Designing a nanobody against an N-acetyltransferase from a Chloroflexota bacterium

Target: MLPIEYPFVSSSELHLGANDSITRDESFFHQGDPIMAYELETRRALLRNITLDDAQEYYDQIWSQPDVMRYLPGGAPRVREQTETYINYFSNHWATHGFGLWGVVIKETSKFVGHCGIQIIQETQEIEVAYAFGKDYWGQGLGSETAHASLRFGFEELGLERIIAIAVPENMASRRIMEKNGMKYQGEKRMVGFDLSYYVLMRHEFVPNNEPYLLRKL

Starting nanobody, numbered sequentially along the chain: DVQLQESGGGSVQAGGSLTLSCTASGLIRAVVGYGWYRQAPGKERELIATIFSNGATIYKDSVQGRFIITRDNTGDNTKSTVTLQMNRLKPEDTAVYYCNTLGSVGLLFTWGQGTRVTVSS

In silico complex, binder last:
């Protein structure tokens, strides 16, 4: 497996307003400890932890859907039981690093519609902004809204210097979200076994917008 | 891009032990975790143990304390071996056992044929 090098969240930084857990293995020994350190509200969405209670809807919206999955690297539908493995992985990422992917819930309807957030790419140790939504929620600005909030969290709360994004080249919608958020195309890059469009945003280039942004530390 | 082969199944009396093995080859540097699943007769396939690339493990309550998932730390980036040590086996552990992977960007890997474990009382 790829080493974890960048960015590395220290326990001291987590304690001062970022996540606090880099020096501990908390996945097993801290029963009842919080798995997720933050929630985030945008205009339309609550970004909250993904739990096993979400598994069926997450599967139905994302992992079972050929139209959604074709735009992810290696894109084919998954089987239901793999969804729980992904949920456990995302929960472990939060516990280990103090950041990760959130589930996206539409506030008006309380519907779980996908995920958005920032996470470590194991192969390269770069931090990516990542998002996926059920097909019924495409074309409504939700991706741009939640991705922007996720970038703001990474730069402002976590103090990250650099966030990347990747997409299969034909995923024009995802690439437009990246561009709308000021991410700069850096060419095609071979990552995770695929040739992917590669985008970068540096902290000094990030310009927060005036949209609603309510971050809660848990 | 990742090929998986399970082995190590067999018949054992209750209270006994078995070690299952899963060999992964191909693009394994994109894999962020491995899981063991099982499917008992007439039941759905269930995830019972996970090991992540950082070494963290998660177990279903029904196997916690009896099963141990581990991964080979040889440094060979072309192959990886994941094992499931099953101790204090019970008749209800009778199932076909499967391994599978989790890619960092959701890579799908086909299920293999699995390896059958039969625990007699």
């Amino acid at each position: 497996m790829l080493p974890i090098e960048y960015p590395f969240v220290s326990s001291s930084e987590l304690h001062l307003g970022a996540n606090d857990s880099i020096t501990r293995d908390e996945s097993f020994f801290h029963q009842g400890d919080p798995i997720m350190a933050y929630e985030l509200e945008t205009r339309r969405a609550l970004l909250r932890n993904i739990t096993l209670d979400d598994a069926q809807e997450y599967y139905d919206q994302i992992w079972s859907q050929p139209d959604v999955m074709r735009y992810l690297p290696g894109g084919a539908p998954r089987v239901r039981e793999q969804t729980e493995t992904y949920i456990n992985y995302f929960s472990n990422h939060w516990a280990t690093h103090g950041f990760g992917l959130w589930g996206v819930v539409i506030k008006e309807t309380s519907k779980f519609v996908g995920h958005c957030g920032i996470q470590i790419i194991q192969e390269t140790q770069e931090i990516e902004v990542a998002y996926a939504f059920g097909k019924d929620y495409w074309g409504q600005g939700l991706g741009s809204e939640t991705a922007h909030a996720s970038l703001r969290f990474g730069f402002e709360e976590l103090g990250l210097e650099r966030i990347i994004a990747i997409a299969v080249p034909e995923n024009m919608a995802s690439r437009r979200i990246m561009e709308k958020n000021g991410m700069k195309y850096q060419g095609e890059k071979r990552m995770v076994g695929f040739d992917l469009s590669y985008y970068v945003l540096m902290r000094h280039e990030f310009v927060p917008n005036n949209e609603p942004y309510l971050l809660r530390k848990l | 891009d990742v090929q998986l082969q399970e082995s190590g199944g067999g018949s054992v009396q209750a209270g006994g032990s078995l070690t299952l093995s899963c060999t992964a080859s191909g693009l394994i540097r994109a894999v962020v975790g491995y899981g063991w699943y099982r499917q008992a007769p007439g039941k759905e396939r269930e995830l019972i143990a996970t090991i992540f690339s950082n070494g963290a493990t998660i177990y279903k309550d029904s196997v916690q304390g009896r099963f141990i998932i581990t991964r080979d730390n040889t440094g060979d980036n072309t192959k990886s071996t994941v094992t499931l040590q099953m101790n204090r086996l019970k008749p209800e552990d009778t199932a076909v056992y499967y391994c599978n992977t989790l890619g960092s960007v959701g890579l799908l890997f086909t299920w293999g044929q699995g390896t059958r474990v039969t625990v007699s009382s």

All structures and binding changes here are computed predictions, not experimental observations.

Step 1. Does V31I/A56N/G106F show enhanced predicted affinity over the starting design? Result: Yes, enhanced, so it becomes the best design so far. In CDR3, G106 only grazed the target, whereas F106 rests against target W63, Y86 and F90 and bonds through its backbone to target R78. In CDR2, N56 takes over from N54 in hydrogen-bonding to target N92, while I31 makes no stable contact. Covering the aromatic patch plausibly helps, but the mutations arrive together and the binder shifts.

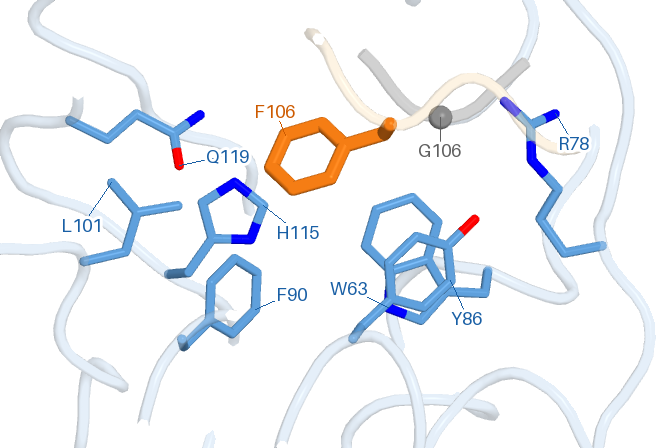
G106F beside target W63, R78, Y86 and F90, with the old side chain gray, the new one orange and target residues blue. Each close-up shows one of several predicted models, with close polar atoms joined by dashes; a bond that most other predictions lack is treated as absent in the text.

Step 2. Plainly put, is V32Y predicted to help or harm binding? Result: It harms, and V32 stays. Both side chains at this CDR1 position meet target Y89 and Q122, but with tyrosine the binder moves. Despite some new CDR3 contacts, its R45 loses a salt bridge to target E81 and its L102 leaves target Y86. The ring may be too bulky here.

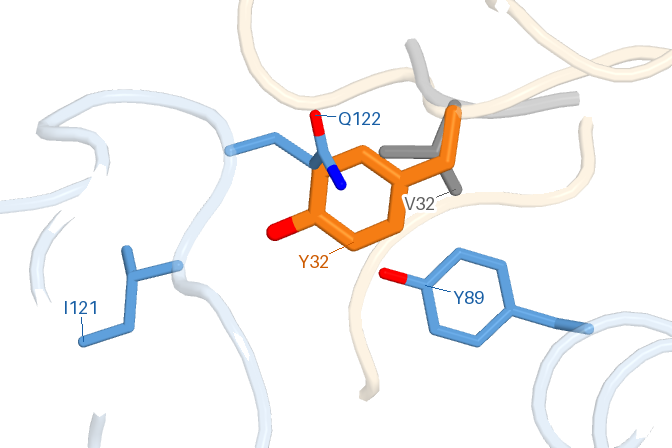
V32Y with target Y89, I121 and Q122.

Step 3. Does N54L/T57Q/F106Q weaken predicted binding? Result: Yes, severely, and it is dropped. No reliable bound structure emerges, so the new contacts are unknown. Binder N54 had hydrogen-bonded to target T96, which a leucine side chain cannot do, and glutamine is a polar substitute for the ring at the aromatic patch. Either could matter; binder T57 was hardly in contact.

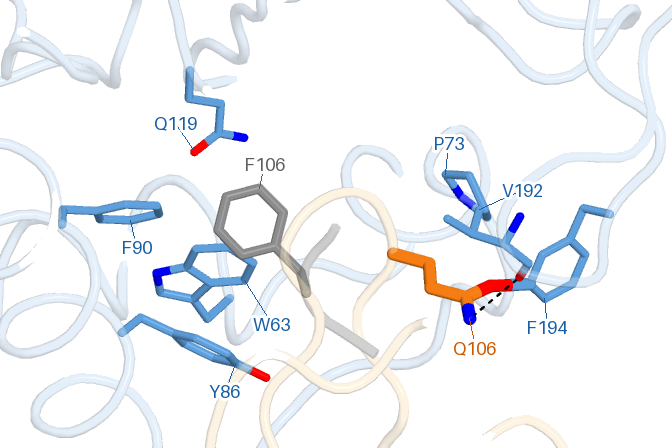
F106Q with target W63, Y86 and F90.

Step 4. Can V32W/F52Q/F106V out-bind the best design so far in the prediction? Result: No, it falls far short and is discarded, again without a trustworthy pose. It enlarges V32, removes the CDR2 ring that lay on target N88, Y89 and N92, and shortens the side chain at the aromatic patch. These effects cannot be separated.

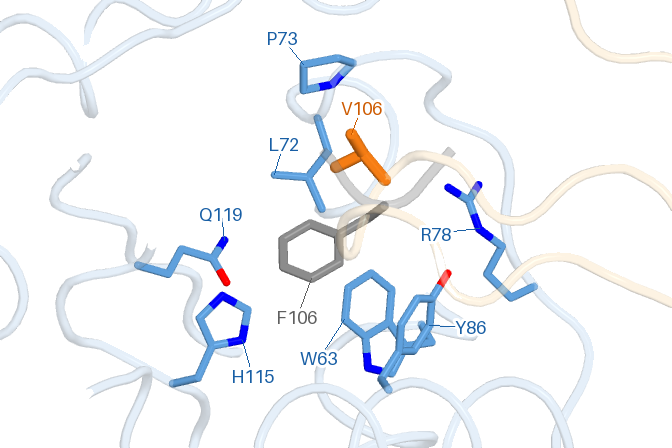
F106V with target W63, R78 and Y86.

Step 5. True or false: the F106M variant and the best design so far are predicted to bind about equally? Result: True, and F106 is retained. Methionine gives up target F90 but keeps W63, Y86 and the backbone bond to R78. A long, flexible hydrophobic side chain can apparently stand in for the ring.

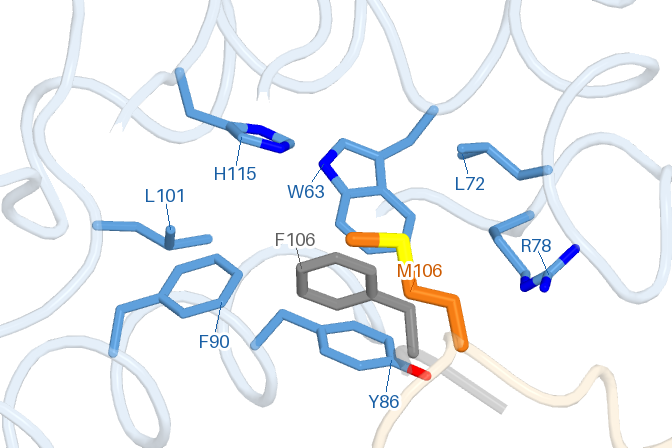
F106M with target W63, R78, Y86 and F90.

Step 6. Is F52L/I58T/L107I expected to bind more tightly than the best design so far? Result: No, less tightly, so it is set aside. Before, binder F52 covered target N88, Y89 and N92, binder I58 met target F28 and N88, and binder L107 met target V192. Reduced nonpolar surface in CDR2 may be the cost, but the variant's placement is too uncertain to tell.

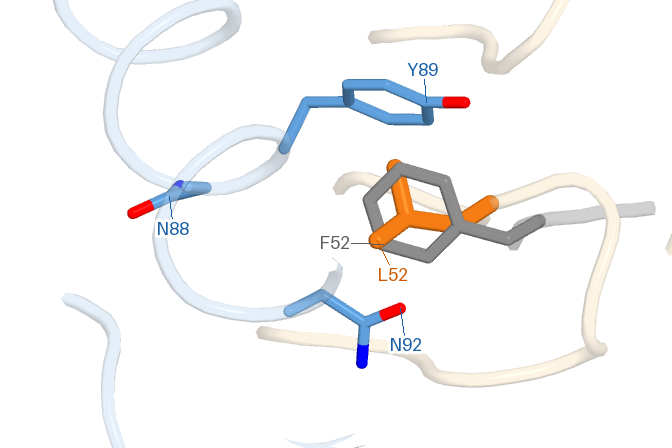
F52L with target N88, Y89 and N92.

Step 7. Does N56A/S104P/L107P show enhanced predicted affinity over the best design so far? Result: No, diminished, and it is not kept. A56 cannot maintain the hydrogen bond to target N92. P104 trades serine's bond to the backbone of target Q122 for contact with target V192, which P107 leaves. Lost hydrogen bonds and a stiffer CDR3 are both plausible causes.

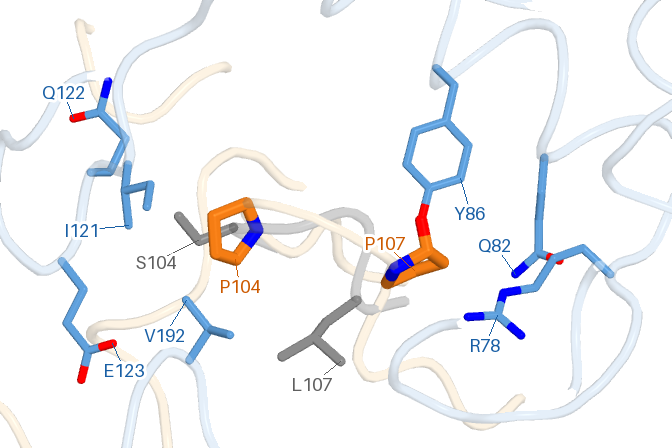
S104P/L107P with target R78, Y86, Q122 and V192.

Step 8. Is R29S/I58F/G103A predicted to help or harm binding? Result: It helps greatly, giving a new best design so far. The mutated residues' own contacts do not explain this: S29 gives up a salt bridge to target E123, F58 keeps target N88 but loses F28, and A103, like the glycine, has no lasting contact. The binder does settle differently, with its L107 now on the aromatic patch, its V105 on target I121, I166 and V192, and its N54 bonding to target N92 again. That rearrangement may underlie the gain.

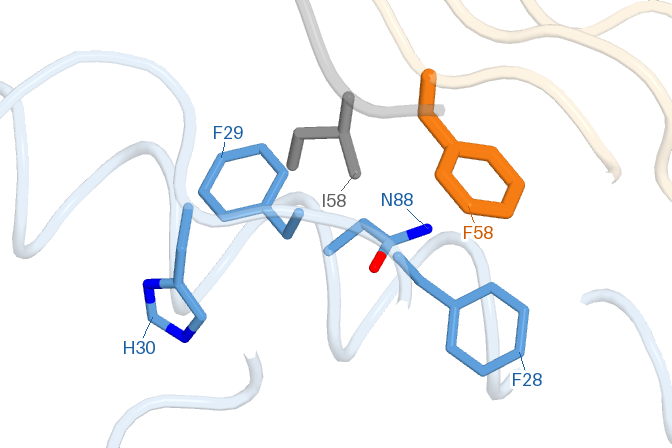
I58F with target F28, F29, H30 and N88.

Step 9. Does L107P weaken predicted binding? Result: Yes, sharply, so L107 stays. Leucine reaches target W63, Y86, Y89 and F90; proline holds only Y86 and the backbone bond to target R78, and the binder shifts. This single mutation suggests that the patch needs a hydrophobic side chain with reach, though proline may also distort the loop.

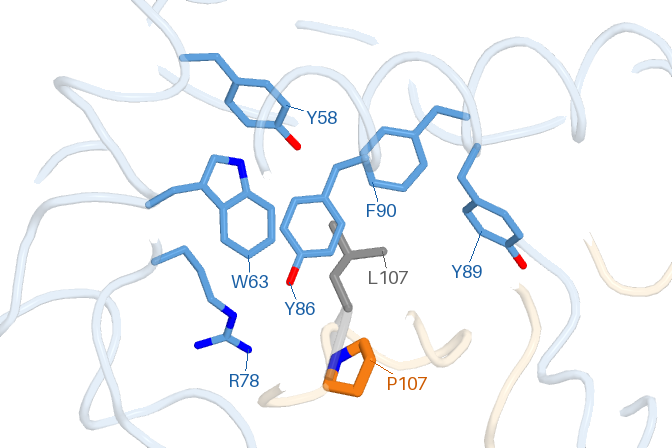
L107P with target W63, R78, Y86, Y89 and F90.

Step 10. Can F52I/N54K/T57D out-bind the best design so far in the prediction? Result: No, it falls well behind and is dropped. I52 keeps target Y89 but loses N88 and N92, K54 forfeits the hydrogen bonds to target N92 and T96, and D57 makes no stable contact. Framework L47 also leaves target E84 and T85, suggesting a broadly loosened grip on that helix.

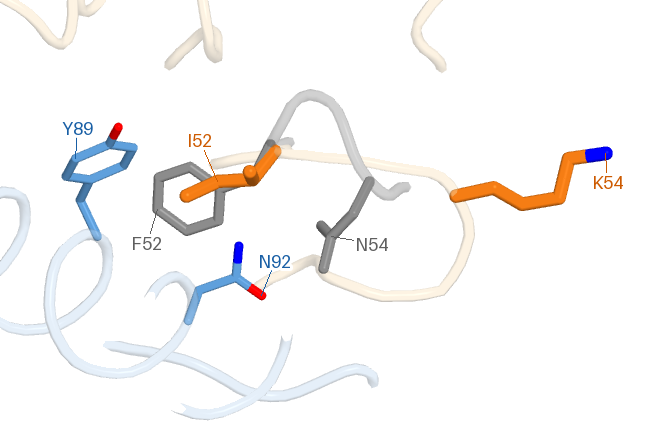
F52I/N54K with target Y89 and N92, the old binder laid onto the new pose.

Step 11. True or false: F58I/A103G/F109D is predicted to bind about as well as the best design so far? Result: False; it binds far worse and is discarded. I58 adds contacts with target F28 and H30, and D109 stays against target R78 while gaining a hydrogen bond to target Q82. Yet the binder moves, and its S104 and N54 lose bonds to target Q119 and N92. Although position 103 has no lasting contact either way, glycine may loosen CDR3; replacing the ring of F109 with a charge could also be costly.

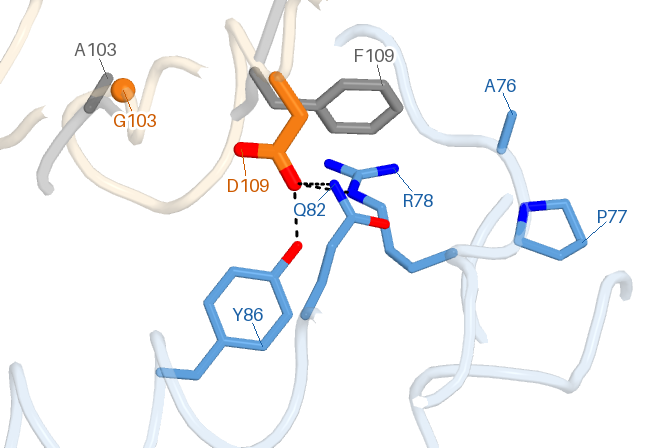
F109D/A103G with target R78, Q82 and Y86.

Step 12. Is the F58I variant expected to bind more tightly than the best design so far? Result: No, about as tightly, and F58 remains. Both side chains lie against target N88. This reversal suggests that the gain in step 8 owes more to R29S, G103A or both, and the loss in step 11 to A103G, F109D or both.

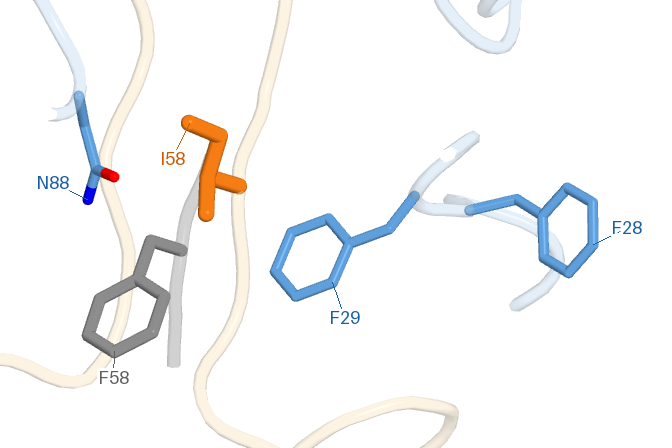
F58I with target F28, F29 and N88.

Step 13. Does N54L/L102A/L107R show enhanced predicted affinity over the best design so far? Result: No, greatly diminished, with no dependable pose, and it is dropped. It removes the amide that bonded to target N92 and T96, trims the leucine on target Y86 and Y89, and puts a charge where L107 met the aromatic patch. Any of these could contribute.

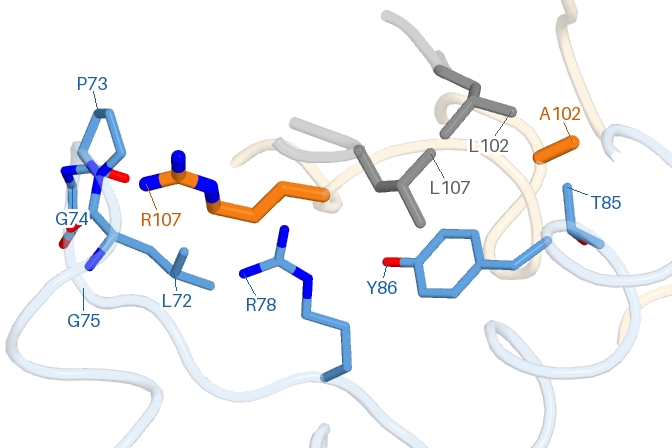
L107R/L102A with target R78, T85 and Y86, the variant laid onto the earlier design's pose.

Step 14. Is V105T predicted to help or harm binding? Result: It harms badly, so V105 stays. Valine sits against target I121, I166 and V192. Threonine, similar in shape but polar, ends up at target W63, Y86 and F90 instead, and binder S104 loses its backbone bond to target Q119. The hydroxyl probably suits valine's nonpolar site poorly, unseating the loop.

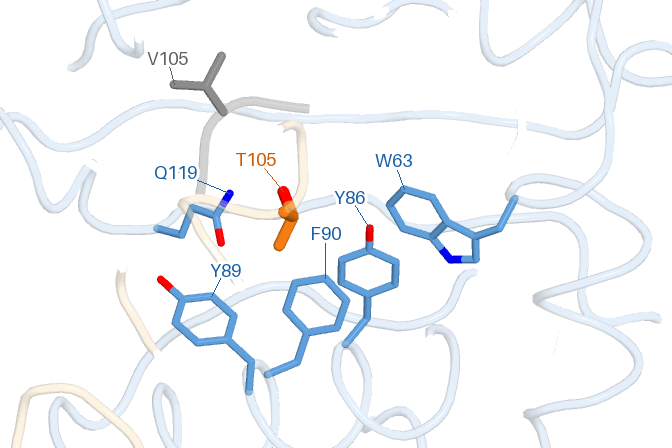
V105T with target W63, Y86, Y89 and F90, the old binder laid onto the new pose.

Step 15. Does G33L weaken predicted binding? Result: No, it strengthens it, and is carried forward. Glycine at this CDR1 position had no stable contact, whereas leucine reaches target T85 and Y89. Binder Y37 gains a hydrogen bond to the backbone of target E81. Leucine appears to fill a gap against the helix, outweighing a few lost contacts, including that of binder F52 with target Y89.

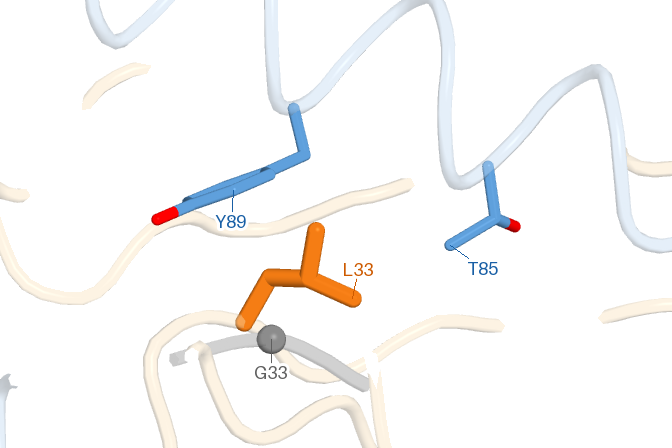
G33L with target T85 and Y89.

Step 16. Can S104I out-bind the best design so far in the prediction? Result: No, it falls far short, and S104 stays. Serine bonds through its backbone to target Q119 and through its hydroxyl to the backbone of target Q122. Isoleucine touches target Y89 and Q119 but makes neither bond, and binder L107 loses target Y89. Added bulk seems a poor exchange for these polar anchors.

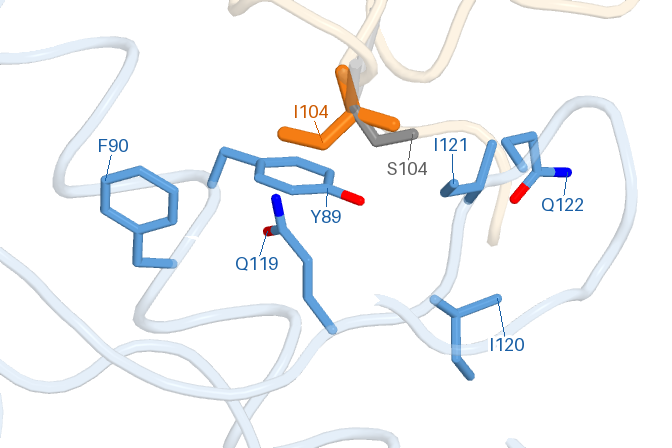
S104I with target Y89, Q119 and Q122.

The overall best comes from step 15 and carries R29S/V31I/G33L/A56N/I58F/G103A/G106F. Its interface is modelled with confidence, and its predicted binding is far better than at the start.

Final nanobody: DVQLQESGGGSVQAGGSLTLSCTASGLISAIVLYGWYRQAPGKERELIATIFSNGNTFYKDSVQGRFIITRDNTGDNTKSTVTLQMNRLKPEDTAVYYCNTLASVFLLFTWGQGTRVTVSS

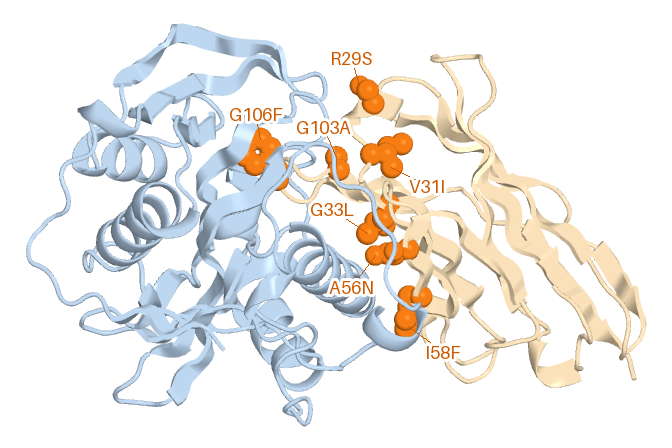
The final complex, with the target pale blue, the binder pale orange and side chains that differ from the start as orange spheres.

What does this target want? The predictions favor a largely hydrophobic CDR3: L107 on the target's aromatic W63, Y86, Y89 and F90; V105 on its I121, I166 and V192; and F106, in the final pose, on its L72, P73, I166, A167 and L196. Amid these, the small, polar S104 bonds to target Q119 and Q122.

Along the target helix spanning E81 to T96, they favor nonpolar binder residues L33, F52, L102 and F109, a compact V32, and hydrogen bonds from Y37, W111, N54 and N56, though several of these were never changed alone. Binder position 58 accepts phenylalanine or isoleucine, and the starting salt bridges appear dispensable. The clearest things to avoid in the binder are proline at 107, a polar group at 105, hydrophobic bulk at 104 and a large ring at 32.